A histidine on one strand of the target, a putative pre-16S rRNA nuclease from the PVC group, lay at the middle of the site studied here, between an acidic and hydrophobic loop and a helical patch bearing methionines. The binder was a 78-residue helical miniprotein. All structures and binding outcomes below were estimated by computation, and none was measured.

The target sequence was: MRVLGLDYGERRIGAALSDELEVAAHPLPTIGQGEDVIEEIARLVAEREVGRIVVGLPLQMDGTEGIQARKVRGFAKRLRRRLPHVDVTTMDERLTTAQAHRALSEMGAGMRTRRADVDRMAAQIILQRHLDRAAAQRGVDGAEPPATPA

The starting binder sequence was: MSEELEELREKITRLENLLQKGVKEENSKKFDDKFVLIVLLEDLKKFKELVSDGSGEISKLIKFAGFIIDMYKEARRQ

Predicted starting complex, target first:
């Protein structure tokens, strides 16, 4: 099963998809907001065999939830209702903008970035952080014995 | 077994060379292509680390390489 990362926005949702080993996050085309956005995501989940969705949670810098974070939680609730067998979680994205700006700087100064590209980049960063965190947690939680091939 | 891995390494090396040329193009018209290409190069680096660590269930490495190739095909503009 794969993981889908989403960067929720008023007009567009940035999207990224993981491999089946949950090692790498890769950007997908941005999803347009519309009446059927939940159904579009449901089709993507089915087509790509997604078992988990991670939605960026735009907390204020003091860690409190503002209007945007509440909209994201409502969006996540609608996803859970439509996709009851898919694990839908949120992830703090307060540092994602700094990472996106660093990535843009590394690609070259002076390029004009399209807003859809920024949304995809943010989604990729959100998902990659989720995957890296999960991998590190598995290493820390190495109390279970590793599977031994027969 | 070692033949499958060697073929896969060769495919990955060819893809890496293709991606590096795409990133270095001076007159790139496609900013999103460069971002996607850089992400793919990072994916290839992860693949190489998985292979060299020898932790390899070869079926998992084949699936990961397949994912990288599929993402490249989806990102390519015609």
């Amino acid at each position: 099963m794969r993981v889908l990362g989403l960067d929720y926005g008023e007009r567009r949702i940035g999207a990224a998809l993981s491999d089946e080993l949950e090692v790498a996050a890769h950007p997908l085309p941005t999803i347009g907001q519309g009446e059927d956005v939940i159904e579009e995501i449901a089709r993507l989940v089915a087509e790509r065999e997604v078992g988990r969705i991670v939605v960026g949670l735009p907390l204020q810098m003091d860690g409190t939830e503002g209007i945007q974070a509440r909209k994201v939680r409502g969006f996540a609730k609608r996803l859970r209702r439509r996709l009851p067998h898919v694990d839908v979680t949120t992830m703090d994205e307060r540092l994602t903008t700094a990472q996106a700006h660093r990535a843009l700087s590394e690609m070259g100064a002076g390029m004009r970035t399209r807003r859809a590209d920024v949304d995809r980049m943010a989604a990729q960063i959100i998902l990659q952080r989720h995957l890296d965190r999960a991998a590190a947690q598995r290493g820390v939680d190495g109390a279970e014995p590793p599977a031994t091939p027969a | 077994m070692s033949e499958e891995l060697e073929e896969l390494r060769e495919k990955i090396t060819r893809l890496e060379n293709l991606l590096q040329k795409g990133v270095k193009e001076e007159n790139s018209k496609k900013f999103d292509d460069k971002f996607v290409l850089i992400v793919l190069l990072e994916d290839l680096k992860k693949f190489k680390e998985l292979v060299s660590d020898g932790s390899g269930e070869i079926s998992k490495l084949i699936k990961f390489a397949g994912f990288i190739i599929d993402m490249y095909k989806e990102a390519r503009r015609q």

The binder's second and third helices met over that histidine, the target's His26. Each round made changes to the parent sequence, meaning the best binder found up to that point, and was judged against it.

The first round put histidine in place of Asp43 and glutamate in place of Lys45, both in the second helix, and the model found the variant more likely to bind. Asp43 had hydrogen-bonded to the target's His26. His43 kept that bond, added another to the backbone of Ala25, and packed against Ala24 and His26. Position 45 made no lasting contact either way, so the better-fitting ring was the probable, though not isolated, cause. Elsewhere, binder residues 31, 32 and 35 each lost a contact. Both changes were kept.

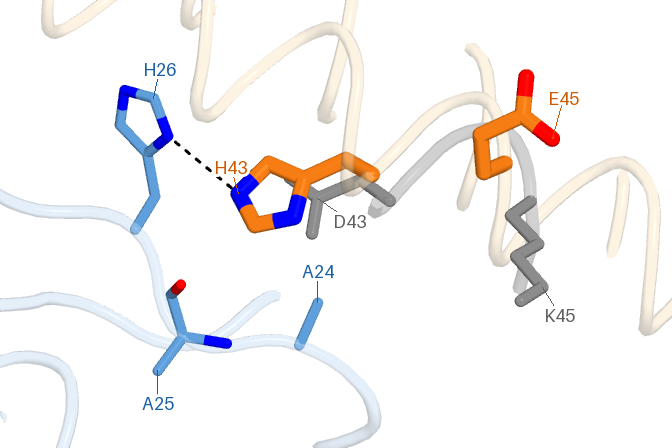
Histidine in place of Asp43 and glutamate in place of Lys45, with the target's Ala24, Ala25 and His26; in close-ups, old side chains are gray, new ones orange and target residues blue. In every panel, a dashed line is a polar contact in that particular model; the text counts only contacts that most of the models share.

Isoleucine in place of Val36, glutamate in place of Ile38 and alanine in place of Val39 made binding far less likely, by the model. Ile38 had rested on the target's Met107, and Val39 on His26 and Pro27, while Val36 only grazed the surface. No reliable complex emerged, perhaps because one hydrophobic contact was given a charge and another was shortened.

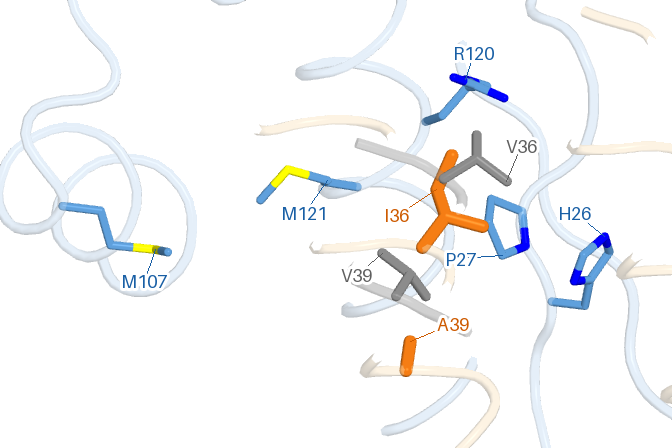
Alanine in place of Val39 and isoleucine in place of Val36, with the target's His26, Pro27, Met107, Arg120 and Met121.

With isoleucine in place of Glu74, in the third helix, the binder was predicted to be less likely to bind. Glu74 had formed a salt bridge with the target's Arg48, which a hydrocarbon side chain could not supply. That loss was a plausible explanation, although the variant's placement was uncertain.

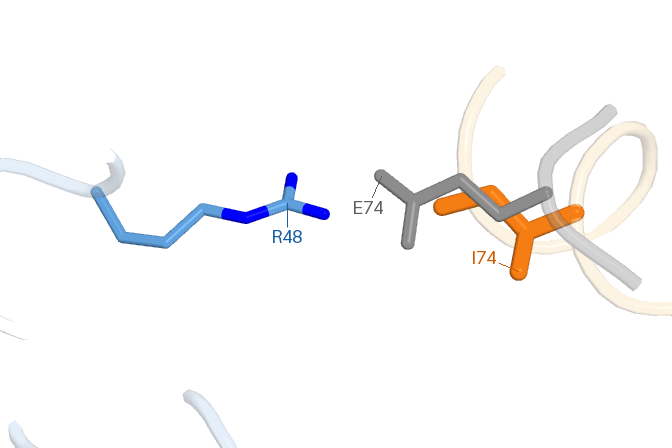
Isoleucine in place of Glu74, with the target's Arg48.

The fourth round tried tyrosine in place of Phe67, and the modelled likelihood of binding fell sharply. The third-helix phenylalanine had packed against the target's Ser18, Asp19 and His26. One added hydroxyl left the model unable to settle on a complex, suggesting a close-fitting site with little tolerance for altered shape or polarity.

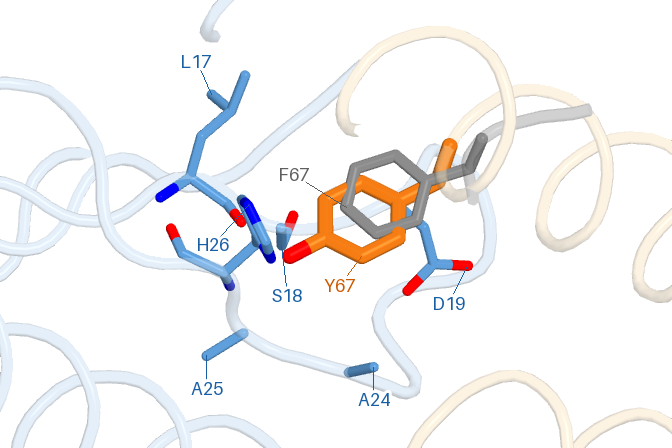
Tyrosine in place of Phe67, laid onto the earlier pose, with the target's Leu17, Ser18, Asp19, Ala24, Ala25 and His26.

Glycine in place of Lys63, with arginine in place of both Phe67 and Met71, gave a variant the model considered much less likely to bind. Phe67 and Met71 had both covered the target's His26, and Lys63 had brushed Glu20. Two charges in that nonpolar cover, or a helix loosened by glycine, could have explained the absence of a convincing pose.

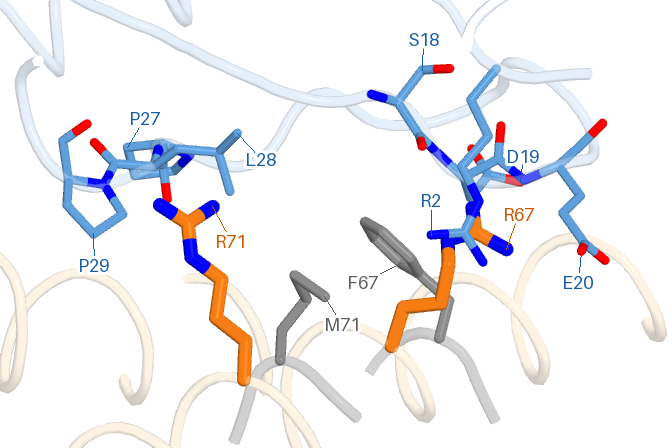
Arginine in place of Phe67 and Met71, laid onto the earlier pose, with the target's Arg2, Ser18 to Glu20 and Pro27 to Pro29.

Next came isoleucine in place of Phe31, phenylalanine in place of Lys46 and leucine in place of Lys60; binding became far less likely in the prediction. Phe31, in a loop, no longer had a stable partner, but Lys46 had lain against the target's Val23 and Lys60 against Leu21. Hydrophobic replacements might have seemed suited to those neighbours, and the contacts did not explain why no dependable complex resulted.

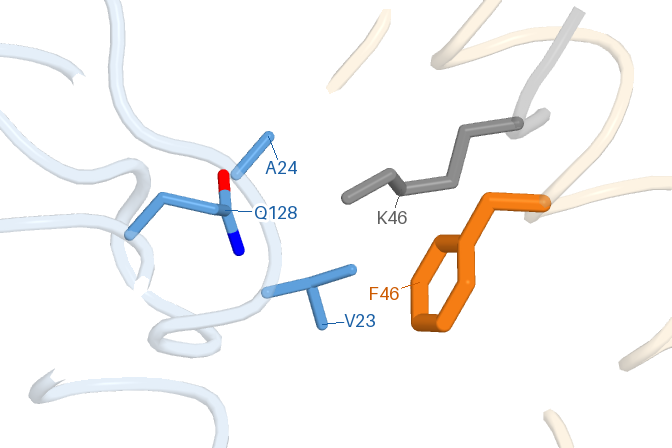
Phenylalanine in place of Lys46, laid onto the earlier pose, with the target's Val23, Ala24 and Gln128.

Methionine in place of Leu50, threonine in place of Phe64 and glutamine in place of Glu74 left the binder much less likely to bind, by the model. Phe64 had spanned the target's Asp19, Val23 and Ala24, whereas Leu50 scarcely reached Val23. The pose was unresolved; the loss of the broad ring and of the charge facing Arg48 were both candidate causes.

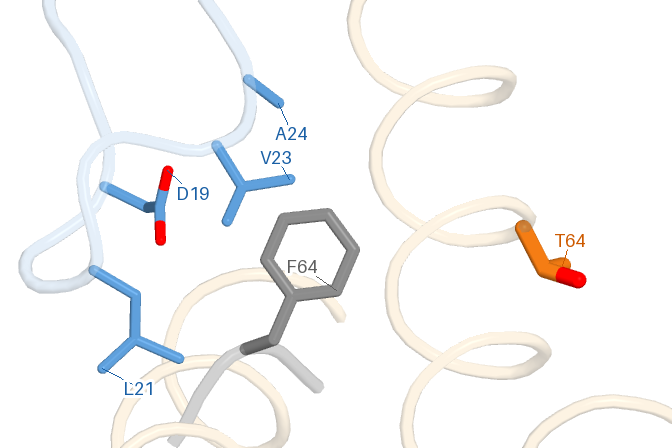
Threonine in place of Phe64, laid onto the earlier pose, with the target's Asp19, Leu21, Val23 and Ala24.

The eighth round placed glutamate in place of Lys63, which made predicted binding far less likely. Lys63 had formed a salt bridge with the target's Glu20 in the starting design but only just touched it in the parent sequence. Although no trustworthy pose was obtained, repulsion from this acidic loop was a reasonable inference.

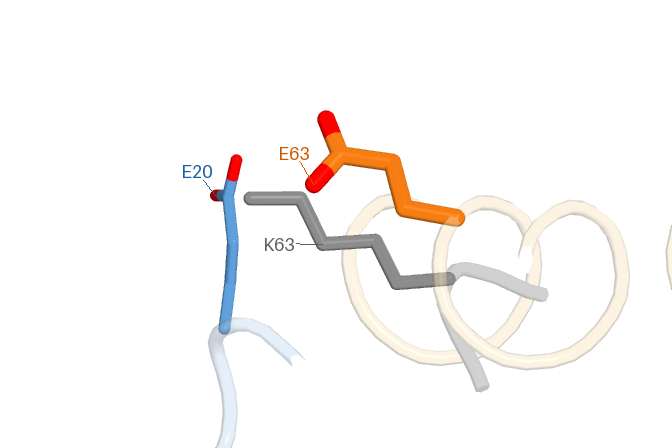
Glutamate in place of Lys63, with the target's Glu20.

Serine in place of Val36 and methionine in place of Leu50 produced a binder that was, by the model, more likely to bind. Val36 had made only glancing contact with the target's His26 and Arg120, whereas the serine hydroxyl hydrogen-bonded to Arg120. Met50 stayed at the fringe of Val23, and the binder's His43 lost its packing on His26 but kept its hydrogen bonds. A small polar group may have suited this charged edge, though serine was not tested alone. Both changes entered the parent sequence.

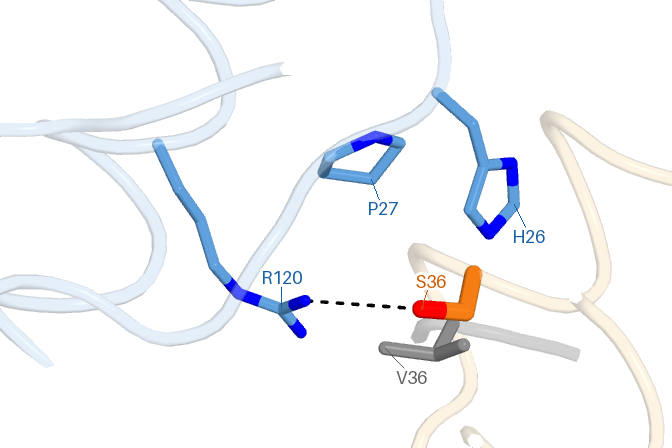
Serine in place of Val36, with the target's His26, Pro27 and Arg120.

When phenylalanine stood in place of Lys34 and tyrosine in place of His43, the model rated binding much less likely. Lys34 had hydrogen-bonded to the backbone of the target's Met107, and His43 to Ala25 and His26. Phenylalanine had no side-chain donor, and the longer tyrosine probably could not reproduce the histidine's geometry. The complex could not be placed reliably.

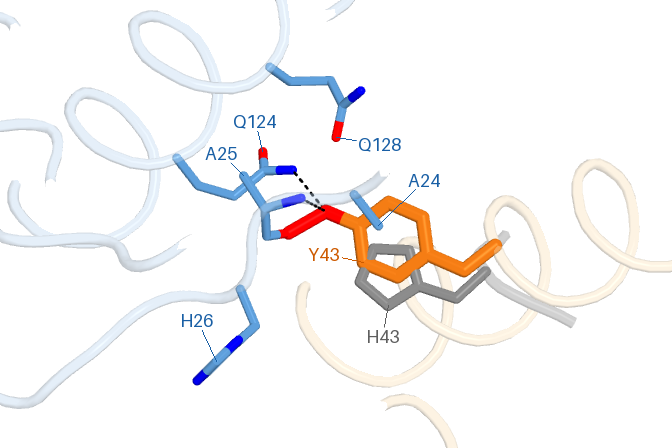
Tyrosine in place of His43, with the target's Ala24, Ala25, His26, Gln124 and Gln128.

Glutamine in place of Lys46 and valine in place of Lys60 brought a large drop in the computed likelihood of binding. Lys46 had by then combined packing on the target's Val23 with a salt bridge to Asp132, and Lys60 still lay on Leu21. No clear pose remained. The lysines may have mattered for offering both a long nonpolar stem and a positive tip.

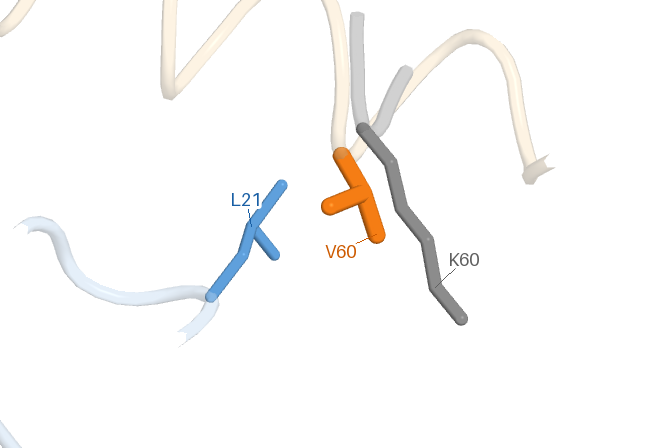
Valine in place of Lys60, laid onto the earlier pose, with the target's Leu21.

With serine in place of Glu57, the binder was about as likely to bind as before, according to the model. Neither residue at this loop position engaged the target consistently, and small contact shifts elsewhere brought no net benefit. The change was not retained.

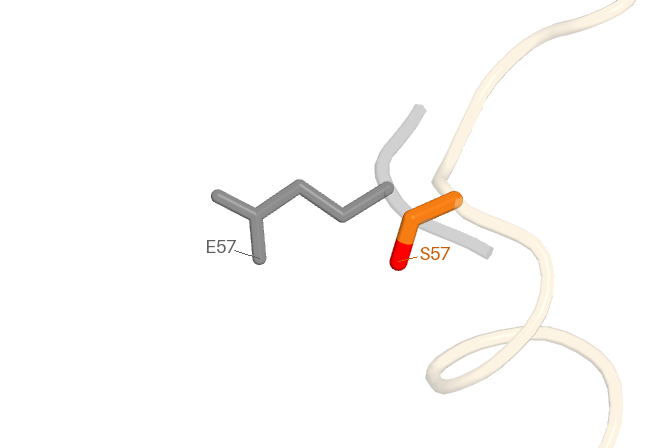
Serine in place of Glu57, with no target residue near enough to be drawn.

The thirteenth round introduced isoleucine in place of Phe67, and the variant was far less likely to bind, by the model. The ring's contacts with the target's Ser18, Asp19 and His26 gave way to an undetermined pose. Hydrophobicity alone was apparently insufficient, perhaps because a branched chain could not mimic a flat ring.

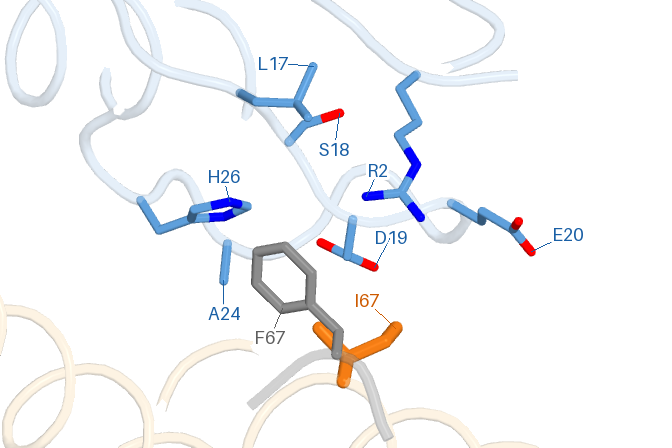
Isoleucine in place of Phe67, with the target's Arg2, Leu17 to Glu20, Ala24 and His26.

Glycine in place of Asp33, leucine in place of Ile38 and aspartate in place of Glu74 lowered the predicted likelihood of binding. Leu38 still packed on the target's Met107, and Asp74 still paired with Arg48, but Gly33 gave up a salt bridge to Arg120. The binder's Phe35 also left Arg120, while Asp32 gained bonds to Arg114 and Arg120 at the price of approaching the like-charged Asp117. This rearrangement may have been responsible, but the changes were not separated.

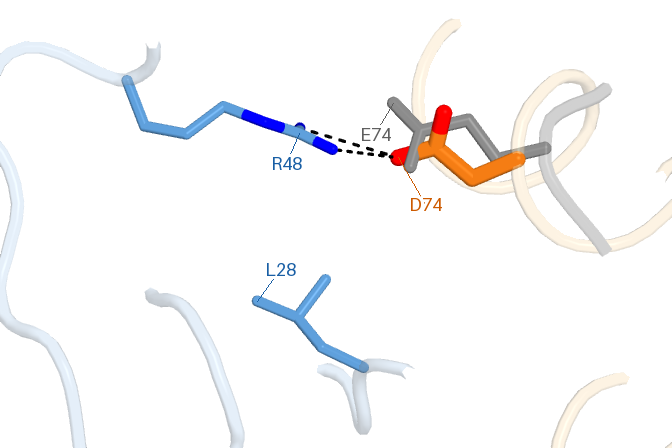
Aspartate in place of Glu74, with the target's Leu28 and Arg48.

Leucine in place of Phe35, asparagine in place of Glu49 and isoleucine in place of Gly56 made binding more likely, by the model. Phe35 had touched the target's Pro27, Met107, Arg120 and Met121; Leu35 sat against Leu104, Met107, Asp117 and Arg120. Positions 49 and 56 stayed out of steady contact. The binder's His43 regained its packing on His26 and Lys46 bonded to the Val23 backbone, while Lys34 and Ser36 lost their hydrogen bonds. Leucine may have nestled better into the helical patch, although effects on the binder's own fold could not be excluded. All three changes were carried forward.

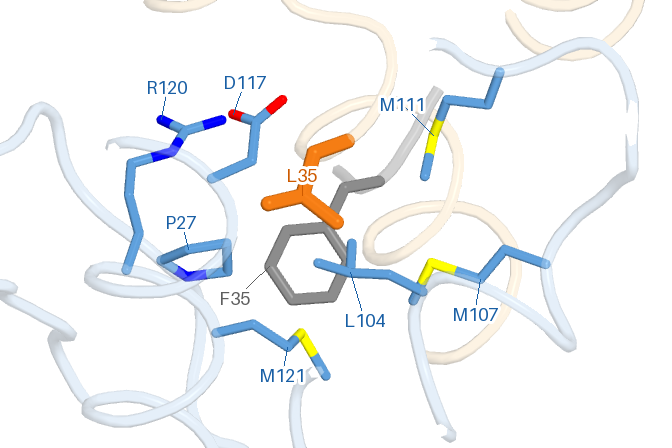
Leucine in place of Phe35, with the target's Pro27, Leu104, Met107, Met111, Asp117, Arg120 and Met121.

For arginine in place of Leu40 and tyrosine in place of His43, the model judged binding far less likely. Both original residues had packed on the target's His26, with His43 also supplying hydrogen bonds. As with the earlier Tyr43 variant, no credible complex formed, which cast suspicion on tyrosine without isolating it.

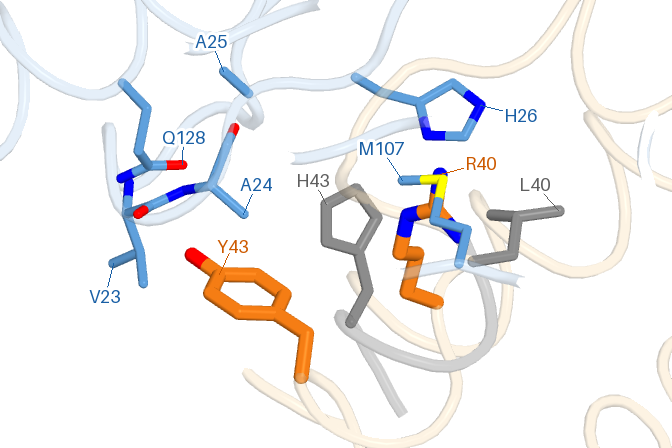
Tyrosine in place of His43 and arginine in place of Leu40, laid onto the earlier pose, with the target's Val23 to His26, Met107 and Gln128.

Tryptophan in place of Lys60 and histidine in place of Phe67 made the binder much less likely to bind in the model. Lys60 had rested on the target's Leu21 and Phe67 on Ser18, Asp19 and His26. The pose was indeterminate, consistent with a smaller, polar ring being a poor substitute at 67, though the bulky tryptophan could have contributed.

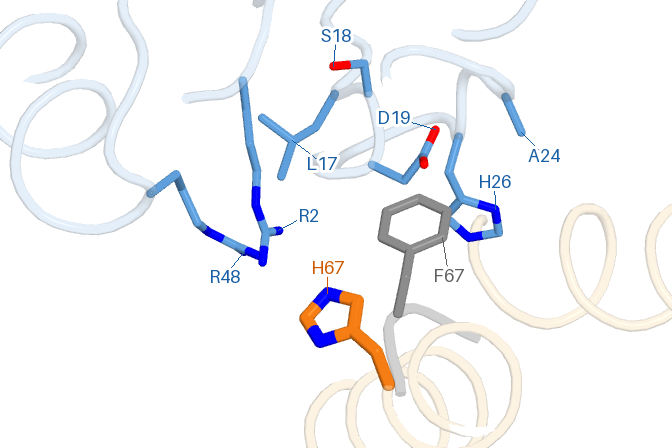
Histidine in place of Phe67, laid onto the earlier pose, with the target's Arg2, Leu17 to Asp19, Ala24, His26 and Arg48.

Methionine in place of Ile38, valine in place of Phe67 and glutamate in place of Met71 steeply reduced the modelled likelihood of binding. Ile38 had contacted the target's Met107, and the other two His26. Shrinking one part of the histidine's cover and charging another plausibly accounted for the lack of a defined complex.

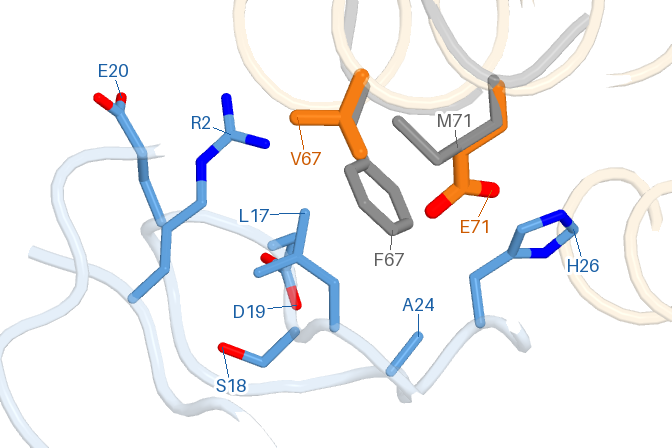
Valine in place of Phe67 and glutamate in place of Met71, laid onto the earlier pose, with the target's Arg2, Leu17 to Glu20, Ala24 and His26.

The nineteenth round put methionine in place of Asp70, and the model found this binder more likely to bind. Asp70, in the third helix, had no persistent partner, and Met70 only skimmed the target's Arg2 and Arg48. The binder's Phe67 now also reached Leu17, while Lys46 traded its packing on Val23 for a hydrogen bond to Gln128. Such light contact by methionine explained little, so the benefit may have been indirect. The change was kept.

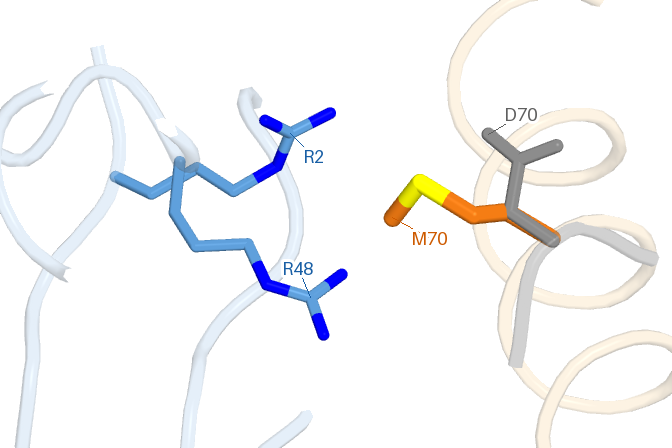
Methionine in place of Asp70, with the target's Arg2 and Arg48.

That variant was the best overall. It had a confidently predicted interface and was, by the model, far more likely to bind than the starting design. It carried Leu35, Ser36, His43, Glu45, Asn49, Met50, Ile56 and Met70.

Its sequence was: MSEELEELREKITRLENLLQKGVKEENSKKFDDKLSLIVLLEHLEKFKNMVSDGSIEISKLIKFAGFIIMMYKEARRQ

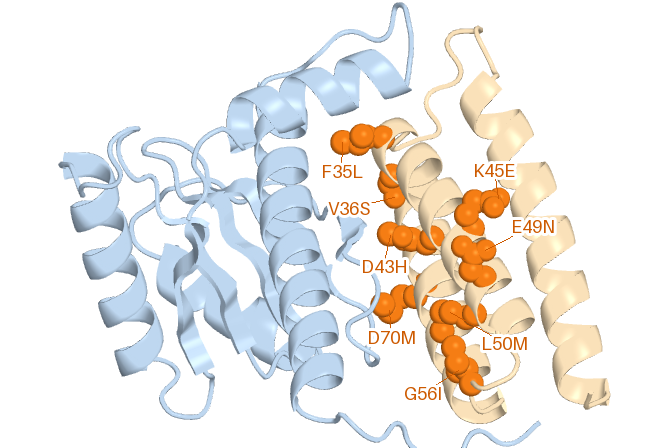
The whole final complex, with the target pale blue, the binder pale orange and side chains that differ from the start shown as orange spheres.

The predictions favored a binder that enclosed the target's His26, with nonpolar Val39, Leu40 and Met71 packed around it, a small Ser36 hydrogen-bonded to it, and His43 bonded to both it and the Ala25 backbone. They favored phenylalanine at 67 against Leu17, Ser18, Asp19 and His26, where every replacement fared far worse, including tyrosine and isoleucine tried alone. On either side, the preferred design laid Phe64 over Val23 and Ala24, and the aliphatic Leu35 and Ile38 on the patch around Met107.

At the rim, the predictions favored acidic Asp33 and Glu74 facing the target's Arg120 and Arg48, lysines at 46 and 60 beside Val23 and Leu21, and methionine over aspartate at 70. They argued against an acid at 63 near Glu20 and against isoleucine at 74. Less conclusively, since these came in combinations, they also disfavored tyrosine at 43 and charged side chains in the nonpolar cover over His26 and Met107.